Interviewer: The starting design is a 72-residue minibinder against the Major tropism determinant N-terminal domain-containing protein.

The target sequence, possibly one domain of that protein, is: MAQIIQHRRDTKANWEQYDPVLAAGEVAVQTDTYQIKVGDGVKKWSELPFVSFGLLDNPEGYFETLSITGVVYDANNMPTEITFSNGSKALYTYDAATGLLTETDYTKEDGTTVFYKVQYTYDTNNLLTSVTRSYV

The starting design is: QERERLEQARRFHLMTQSPSYIVEHADDEDDKQRARELAAKGPPYTPEDLEEALEIYRKYNPEGAERIARNQ

The predicted pose of the binder on its target:
Amino acid sequence: MAQIIQHRRDTKANWEQYDPVLAAGEVAVQTDTYQIKVGDGVKKWSELPFVSFGLLDNPEGYFETLSITGVVYDANNMPTEITFSNGSKALYTYDAATGLLTETDYTKEDGTTVFYKVQYTYDTNNLLTSVTRSYV
Amino acid sequence: QERERLEQARRFHLMTQSPSYIVEHADDEDDKQRARELAAKGPPYTPEDLEEALEIYRKYNPEGAERIARNQ
Repeated sequence: MAQIIQHRRDTKANWEQYDPVLAAGEVAVQTDTYQIKVGDGVKKWSELPFVSFGLLDNPEGYFETLSITGVVYDANNMPTEITFSNGSKALYTYDAATGLLTETDYTKEDGTTVFYKVQYTYDTNNLLTSVTRSYV
Repeated sequence: QERERLEQARRFHLMTQSPSYIVEHADDEDDKQRARELAAKGPPYTPEDLEEALEIYRKYNPEGAERIARNQ
């Protein structure tokens, strides 16, 4: 028989009704949405944010928090690949005619599965005119 | 040499983000134009290039600038 350890848990309606102060470090599960809050010992449940996985909400901001452990350059000394401390990579694509960066692809921690892209466009003077972000 | 290569890579990575963010979000045309000029320089970026980009970036994304400052 497996041992089960369950965190404090309730439905959204019950959390809102009781609205308790969560102890510092206390994990509270909202069971109907599978969301989590972590207490600070001061704020009520309603005053605490849900735990966010920054990678999903703001990938570029998440990667700003990581160390860089590797880089690969092409024959023109332009970076083509940067490896982050968690195993994820940034992959860089350049326009063959202009040499300008046109796309950055971010991978998951496996170093291969692209999940987020940033694309760059330029005017005839090679000045950046727009940036498009997309999830894959 | 490996430390210097990784520092240059970090500057490159951040220079793909910060001028792009400024062009996308700034309401001041001088800030936008400067970001475009910094991006157009291309690698290798100097520490001074990044410092200038981040000074403008902080104006439009203070939380992002703080994350970068804390990460070395």

How does it sit on the target?

Designer: The binder's first helix supplies most of the contacts, running from target T69 and V71, past Y92, to R133. Its second helix meets the target loop at L127 and L128, while its third and fourth helices gather around E64 on a target helix. These structures and every effect on binding are computed predictions, not measurements. Each mutant is compared with the template, meaning the best design so far.

Interviewer: Take A40M, in the binder's second helix. The alanine only grazes target N126 and L127. What does methionine do?

Designer: Predicted affinity decreases. Methionine does rest against target L127, so the contacts alone don't explain the loss. The template keeps alanine.

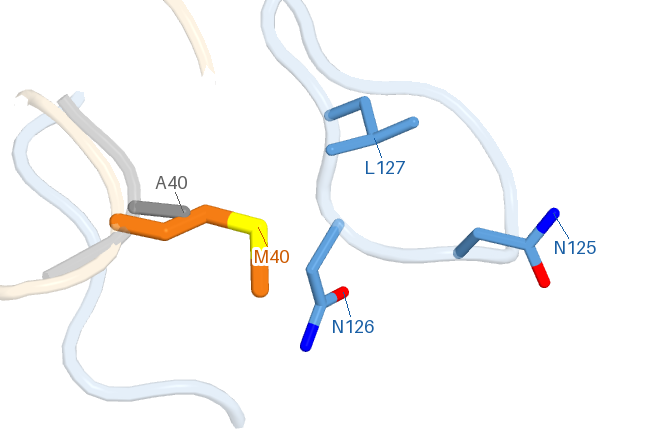
A40M is shown beside target N125, N126 and L127, with the old side chain gray, the new one orange and target residues blue. Only one of the repeated predictions is pictured each time, with dashes for its possible hydrogen bonds; the text counts only contacts that most of the models share.

Interviewer: Binder E24, in the first helix, forms a salt bridge with target R133. What happens with E24F?

Designer: The modelled interface deteriorates sharply. Phenylalanine lies against target S130 and V131, but the salt bridge is gone. The new packing is probably a poor substitute for a negative charge beside that arginine.

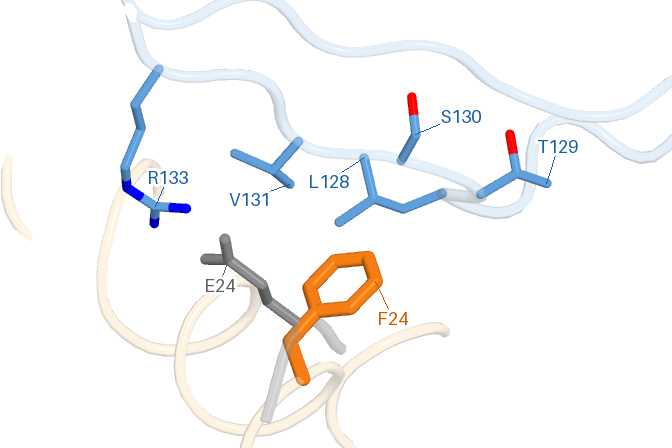
E24F is shown with target S130, V131 and R133.

Interviewer: In the third helix, binder Y57 hydrogen-bonds to target E64. How does Y57N fare?

Designer: There is a large decrease in predicted affinity. Asparagine makes no lasting contact with the target, probably because it is too short to reach. Binder L14 picks up contact with target E64, but several interactions elsewhere go, including the hydrogen bond from binder R67 to the backbone of target G61.

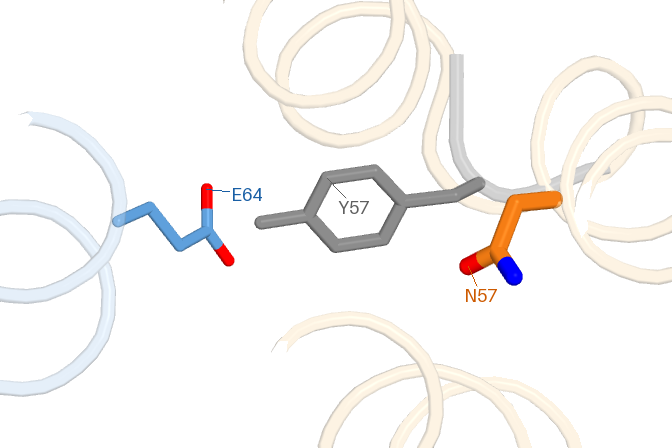
Y57N is shown with target E64.

Interviewer: Binder F12, in the first helix, sits against target P79 and Y92. What about F12H?

Designer: The modelled interface deteriorates. Histidine keeps both contacts and adds a hydrogen bond to target Y94, while binder T16 and S20 gain packing. Those gains don't account for the result. Perhaps a smaller, more polar ring is less suited to this patch of proline and aromatic side chains.

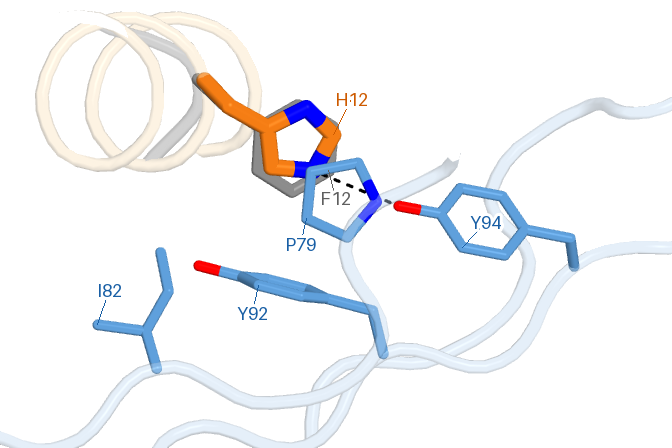
F12H is shown among target P79, I82, Y92 and Y94.

Interviewer: Back at binder E24, the partner of target R133, what does E24R do?

Designer: Predicted affinity decreases steeply. Arginine finds a salt bridge with target E60 and touches V131 and R133, but it brings positive charge close to R133. Binder R36 and R67 also lose contacts. Repulsion may contribute, though the likely cause shared with E24F is the loss of the original charge pair.

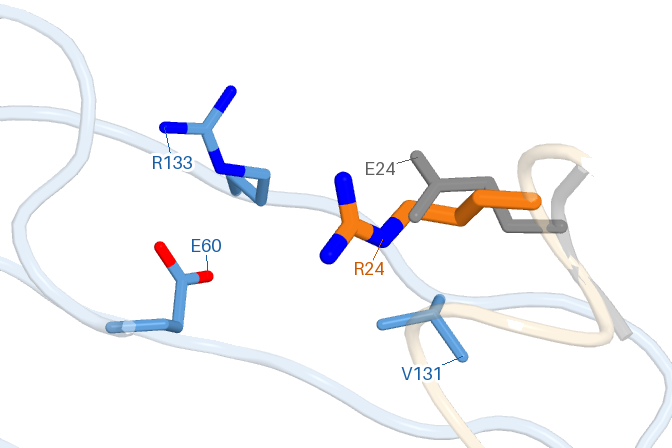
E24R is shown with target E60, V131 and R133.

Interviewer: Early in the first helix, binder L6 lies on a target strand at T69 and G70. How does L6K compare?

Designer: This mutant's modelled interface deteriorates badly. Lysine still touches target T69 but loses G70, although binder S20 gains contact with target Y120. Glycine leaves the strand's backbone exposed, and a branched, nonpolar leucine may cover it better than a flexible, charged chain.

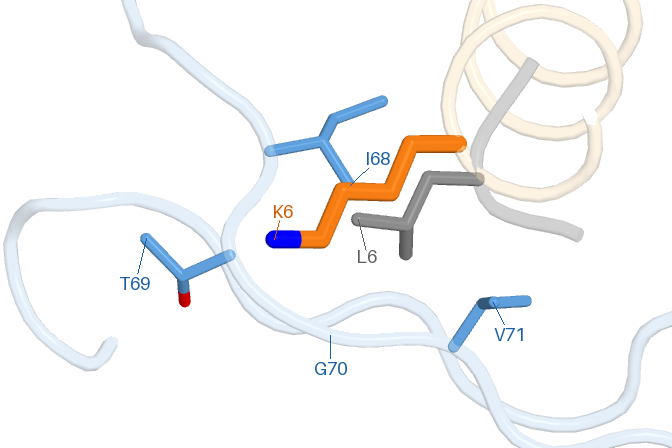
L6K is shown beside target I68, T69, G70 and V71.

Interviewer: And Y57R, replacing the binder tyrosine that hydrogen-bonds to target E64?

Designer: Predicted affinity is about unchanged, so the template keeps tyrosine. Arginine forms a salt bridge with target E64. Elsewhere, binder H13 trades target Y106 for F63, and binder N71 loses a hydrogen bond. It seems that another long side chain able to bond with the glutamate can stand in for tyrosine.

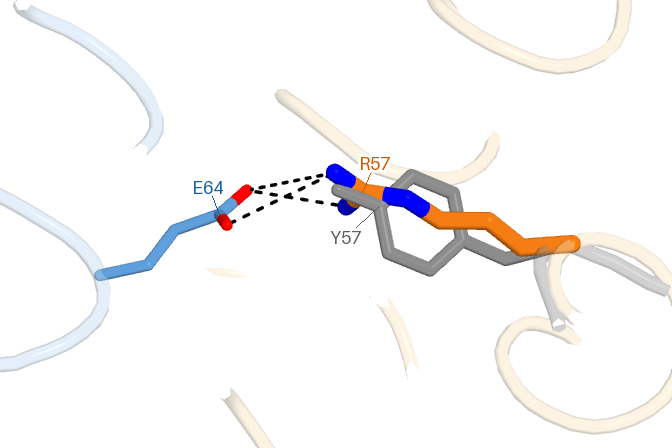
Y57R is shown with target E64.

Interviewer: Binder R67, in the fourth helix, touches target G61, hydrogen-bonds to its backbone and forms a salt bridge with E64. What follows from R67L?

Designer: A decrease in predicted affinity. Leucine settles against target T65 instead. Its side chain can make neither polar interaction, which probably explains the cost.

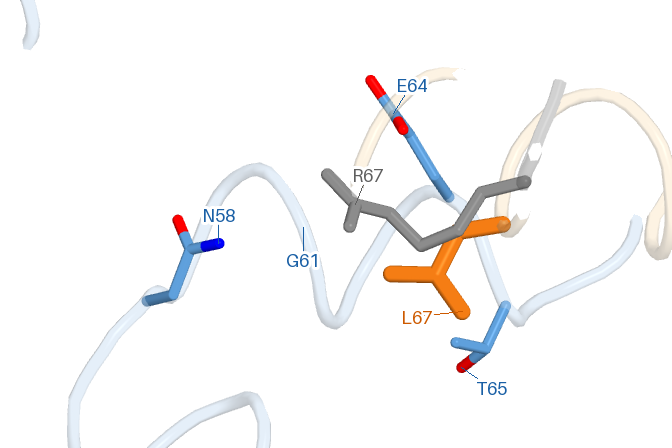
R67L is shown with target N58, G61, E64 and T65.

Interviewer: What if binder Y57, with its hydrogen bond to target E64, gets the replacement Y57L?

Designer: The modelled interface deteriorates. Leucine has no consistent target partner, and binder Q17 and N71 lose hydrogen bonds to the target backbone. Both asparagine and leucine give up the link to target E64. Leucine may cost less because it better supports the binder's helix.

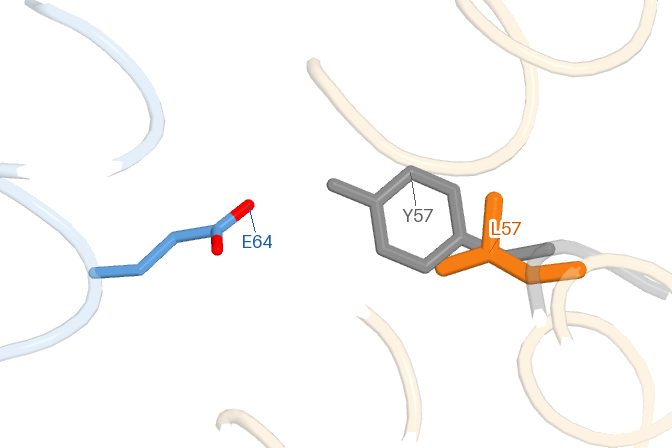
Y57L is shown with target E64.

Interviewer: How about L6Y, where the binder's leucine covers target T69 and G70?

Designer: Predicted affinity decreases greatly. Tyrosine touches target T69, G70 and V71 and hydrogen-bonds to the T69 backbone, while binder H13 loses contact with target Y106. The local contacts don't explain such a drop. The bulky ring may shift the seating of the first helix.

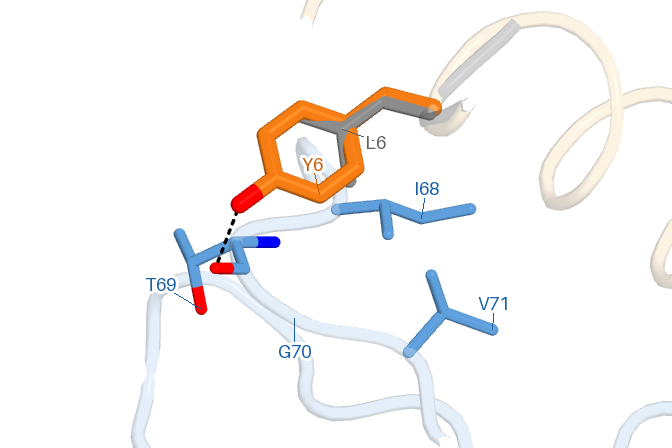
L6Y is shown beside target I68, T69, G70 and V71.

Interviewer: The binder's own I68, in the fourth helix, leans on target E64. What does I68V do?

Designer: The modelled interface holds about level, and the template stays as it is. Valine keeps the same contact, so a slightly smaller branched, nonpolar side chain appears sufficient.

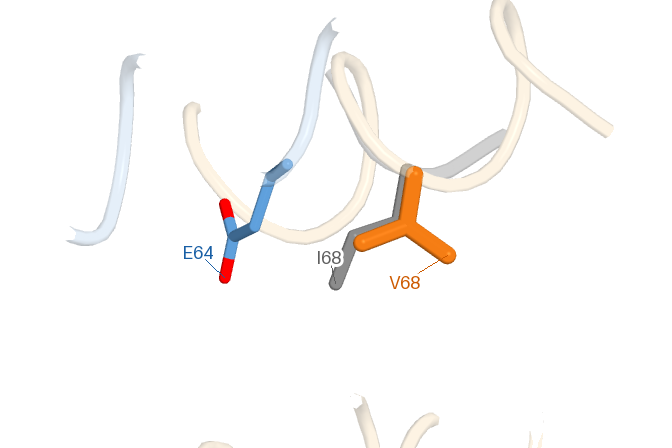
Binder I68V is shown with target E64.

Interviewer: What about R67H, at the binder arginine that engages target G61 and E64?

Designer: Here predicted affinity decreases sharply. The prediction gives no reliable placement, so I can't describe new contacts. Histidine is shorter and mostly neutral, and like leucine it probably can't supply the salt bridge. Why it costs more than leucine is unclear.

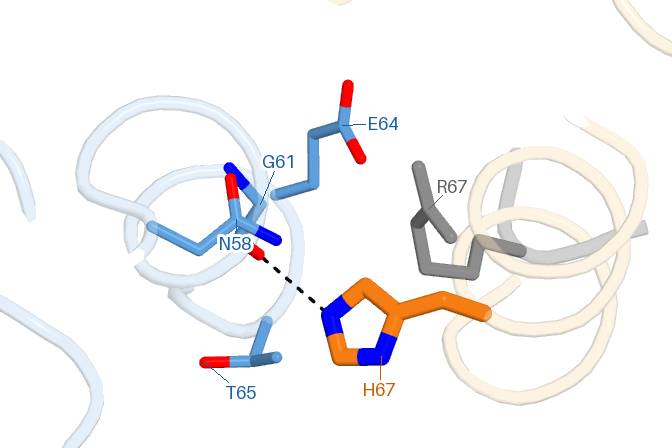
R67H is shown with target N58, G61, E64 and T65.

Interviewer: Binder F12 rests on target P79 and Y92. What happens with F12Y?

Designer: Predicted affinity increases, and this mutant becomes the template. Tyrosine keeps both contacts, touches target Y94 and hydrogen-bonds to it, although binder Q17 loses its bond to the backbone of target E60. Histidine also bonds to target Y94, so the benefit probably comes from adding that bond while keeping the six-membered ring.

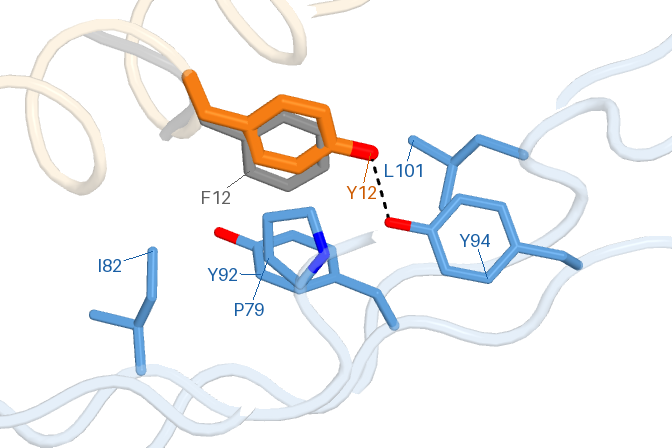
F12Y is shown among target P79, I82, Y92, Y94 and L101.

Interviewer: On that template, what does I68S do to the binder isoleucine's site against target E64?

Designer: The modelled interface deteriorates severely, and the arrangement is too uncertain to read contacts from. Since valine is tolerated, serine may be too small and polar to support the packing around the fourth helix.

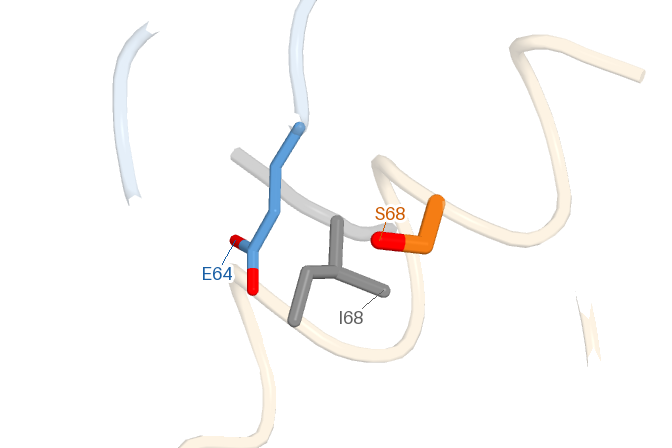
Binder I68S is shown with target E64.

Interviewer: And I68F, at that same contact with target E64?

Designer: Predicted affinity decreases by a wide margin, again without a trustworthy bound structure. Being nonpolar is apparently not enough. The position may need the compact, branched shape that isoleucine and valine share.

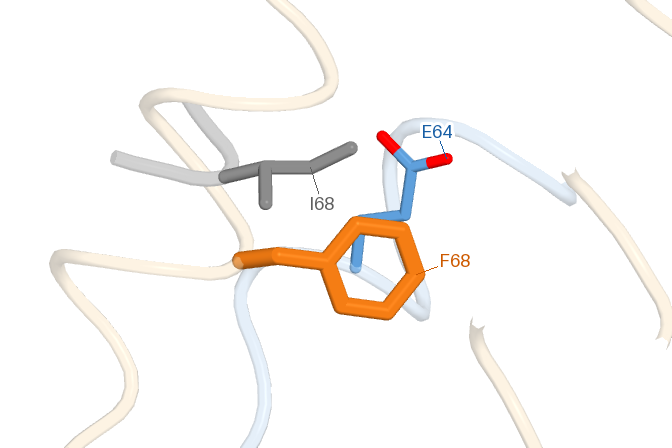
Binder I68F is shown with target E64.

Interviewer: In the template's first helix, S20 touches target Y120 and V131. How does S20P fare?

Designer: The modelled interface improves, and the replacement is carried forward. Proline sits against target Y120 and L128. Binder T16 gains contact with target Y92 and a hydrogen bond from its own backbone to target Y120, while binder Q17 regains its bond to the backbone of target E60. Proline often disrupts helices, but here its rigid, nonpolar ring may suit the surface and hold the nearby backbone in a useful shape.

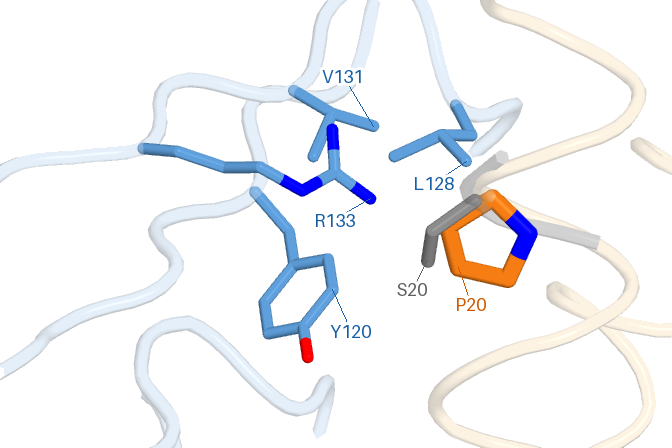
S20P is shown with target Y120, L128, V131 and R133.

Interviewer: Which design comes out best overall?

Designer: F12Y/S20P, which has higher predicted affinity than the start and a confidently modelled interface.

Its sequence is: QERERLEQARRYHLMTQSPPYIVEHADDEDDKQRARELAAKGPPYTPEDLEEALEIYRKYNPEGAERIARNQ

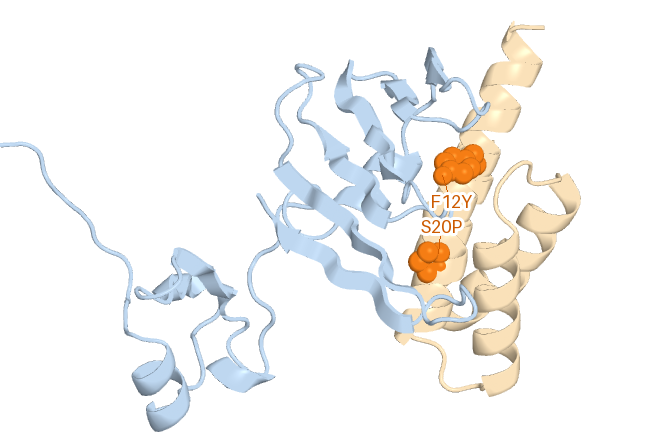
The whole final complex is shown with the target pale blue, the binder pale orange and the F12Y/S20P side chains as orange spheres.

Interviewer: So what does this target want from a binder?

Designer: The predictions favor a first helix with leucine at 6 over target T69 and G70, tyrosine at 12 against target P79, Y92 and Y94, proline at 20 against target Y120 and L128, and glutamate at 24 paired with target R133. Binder A9, H13, T16 and R36 also line the interface, though no replacement tests them.

Around target E64, the predictions favor a long hydrogen-bond donor at binder position 57, either tyrosine or arginine, along with arginine at 67 and isoleucine or valine at 68.

They disfavor giving up the polar links to target R133 and E64. In the binder, they also argue against lysine or tyrosine at 6, histidine at 12, methionine at 40, and serine or phenylalanine at 68. Several of those add contacts yet lower predicted affinity, so a side chain's fit to its site appears to matter more than how much it touches.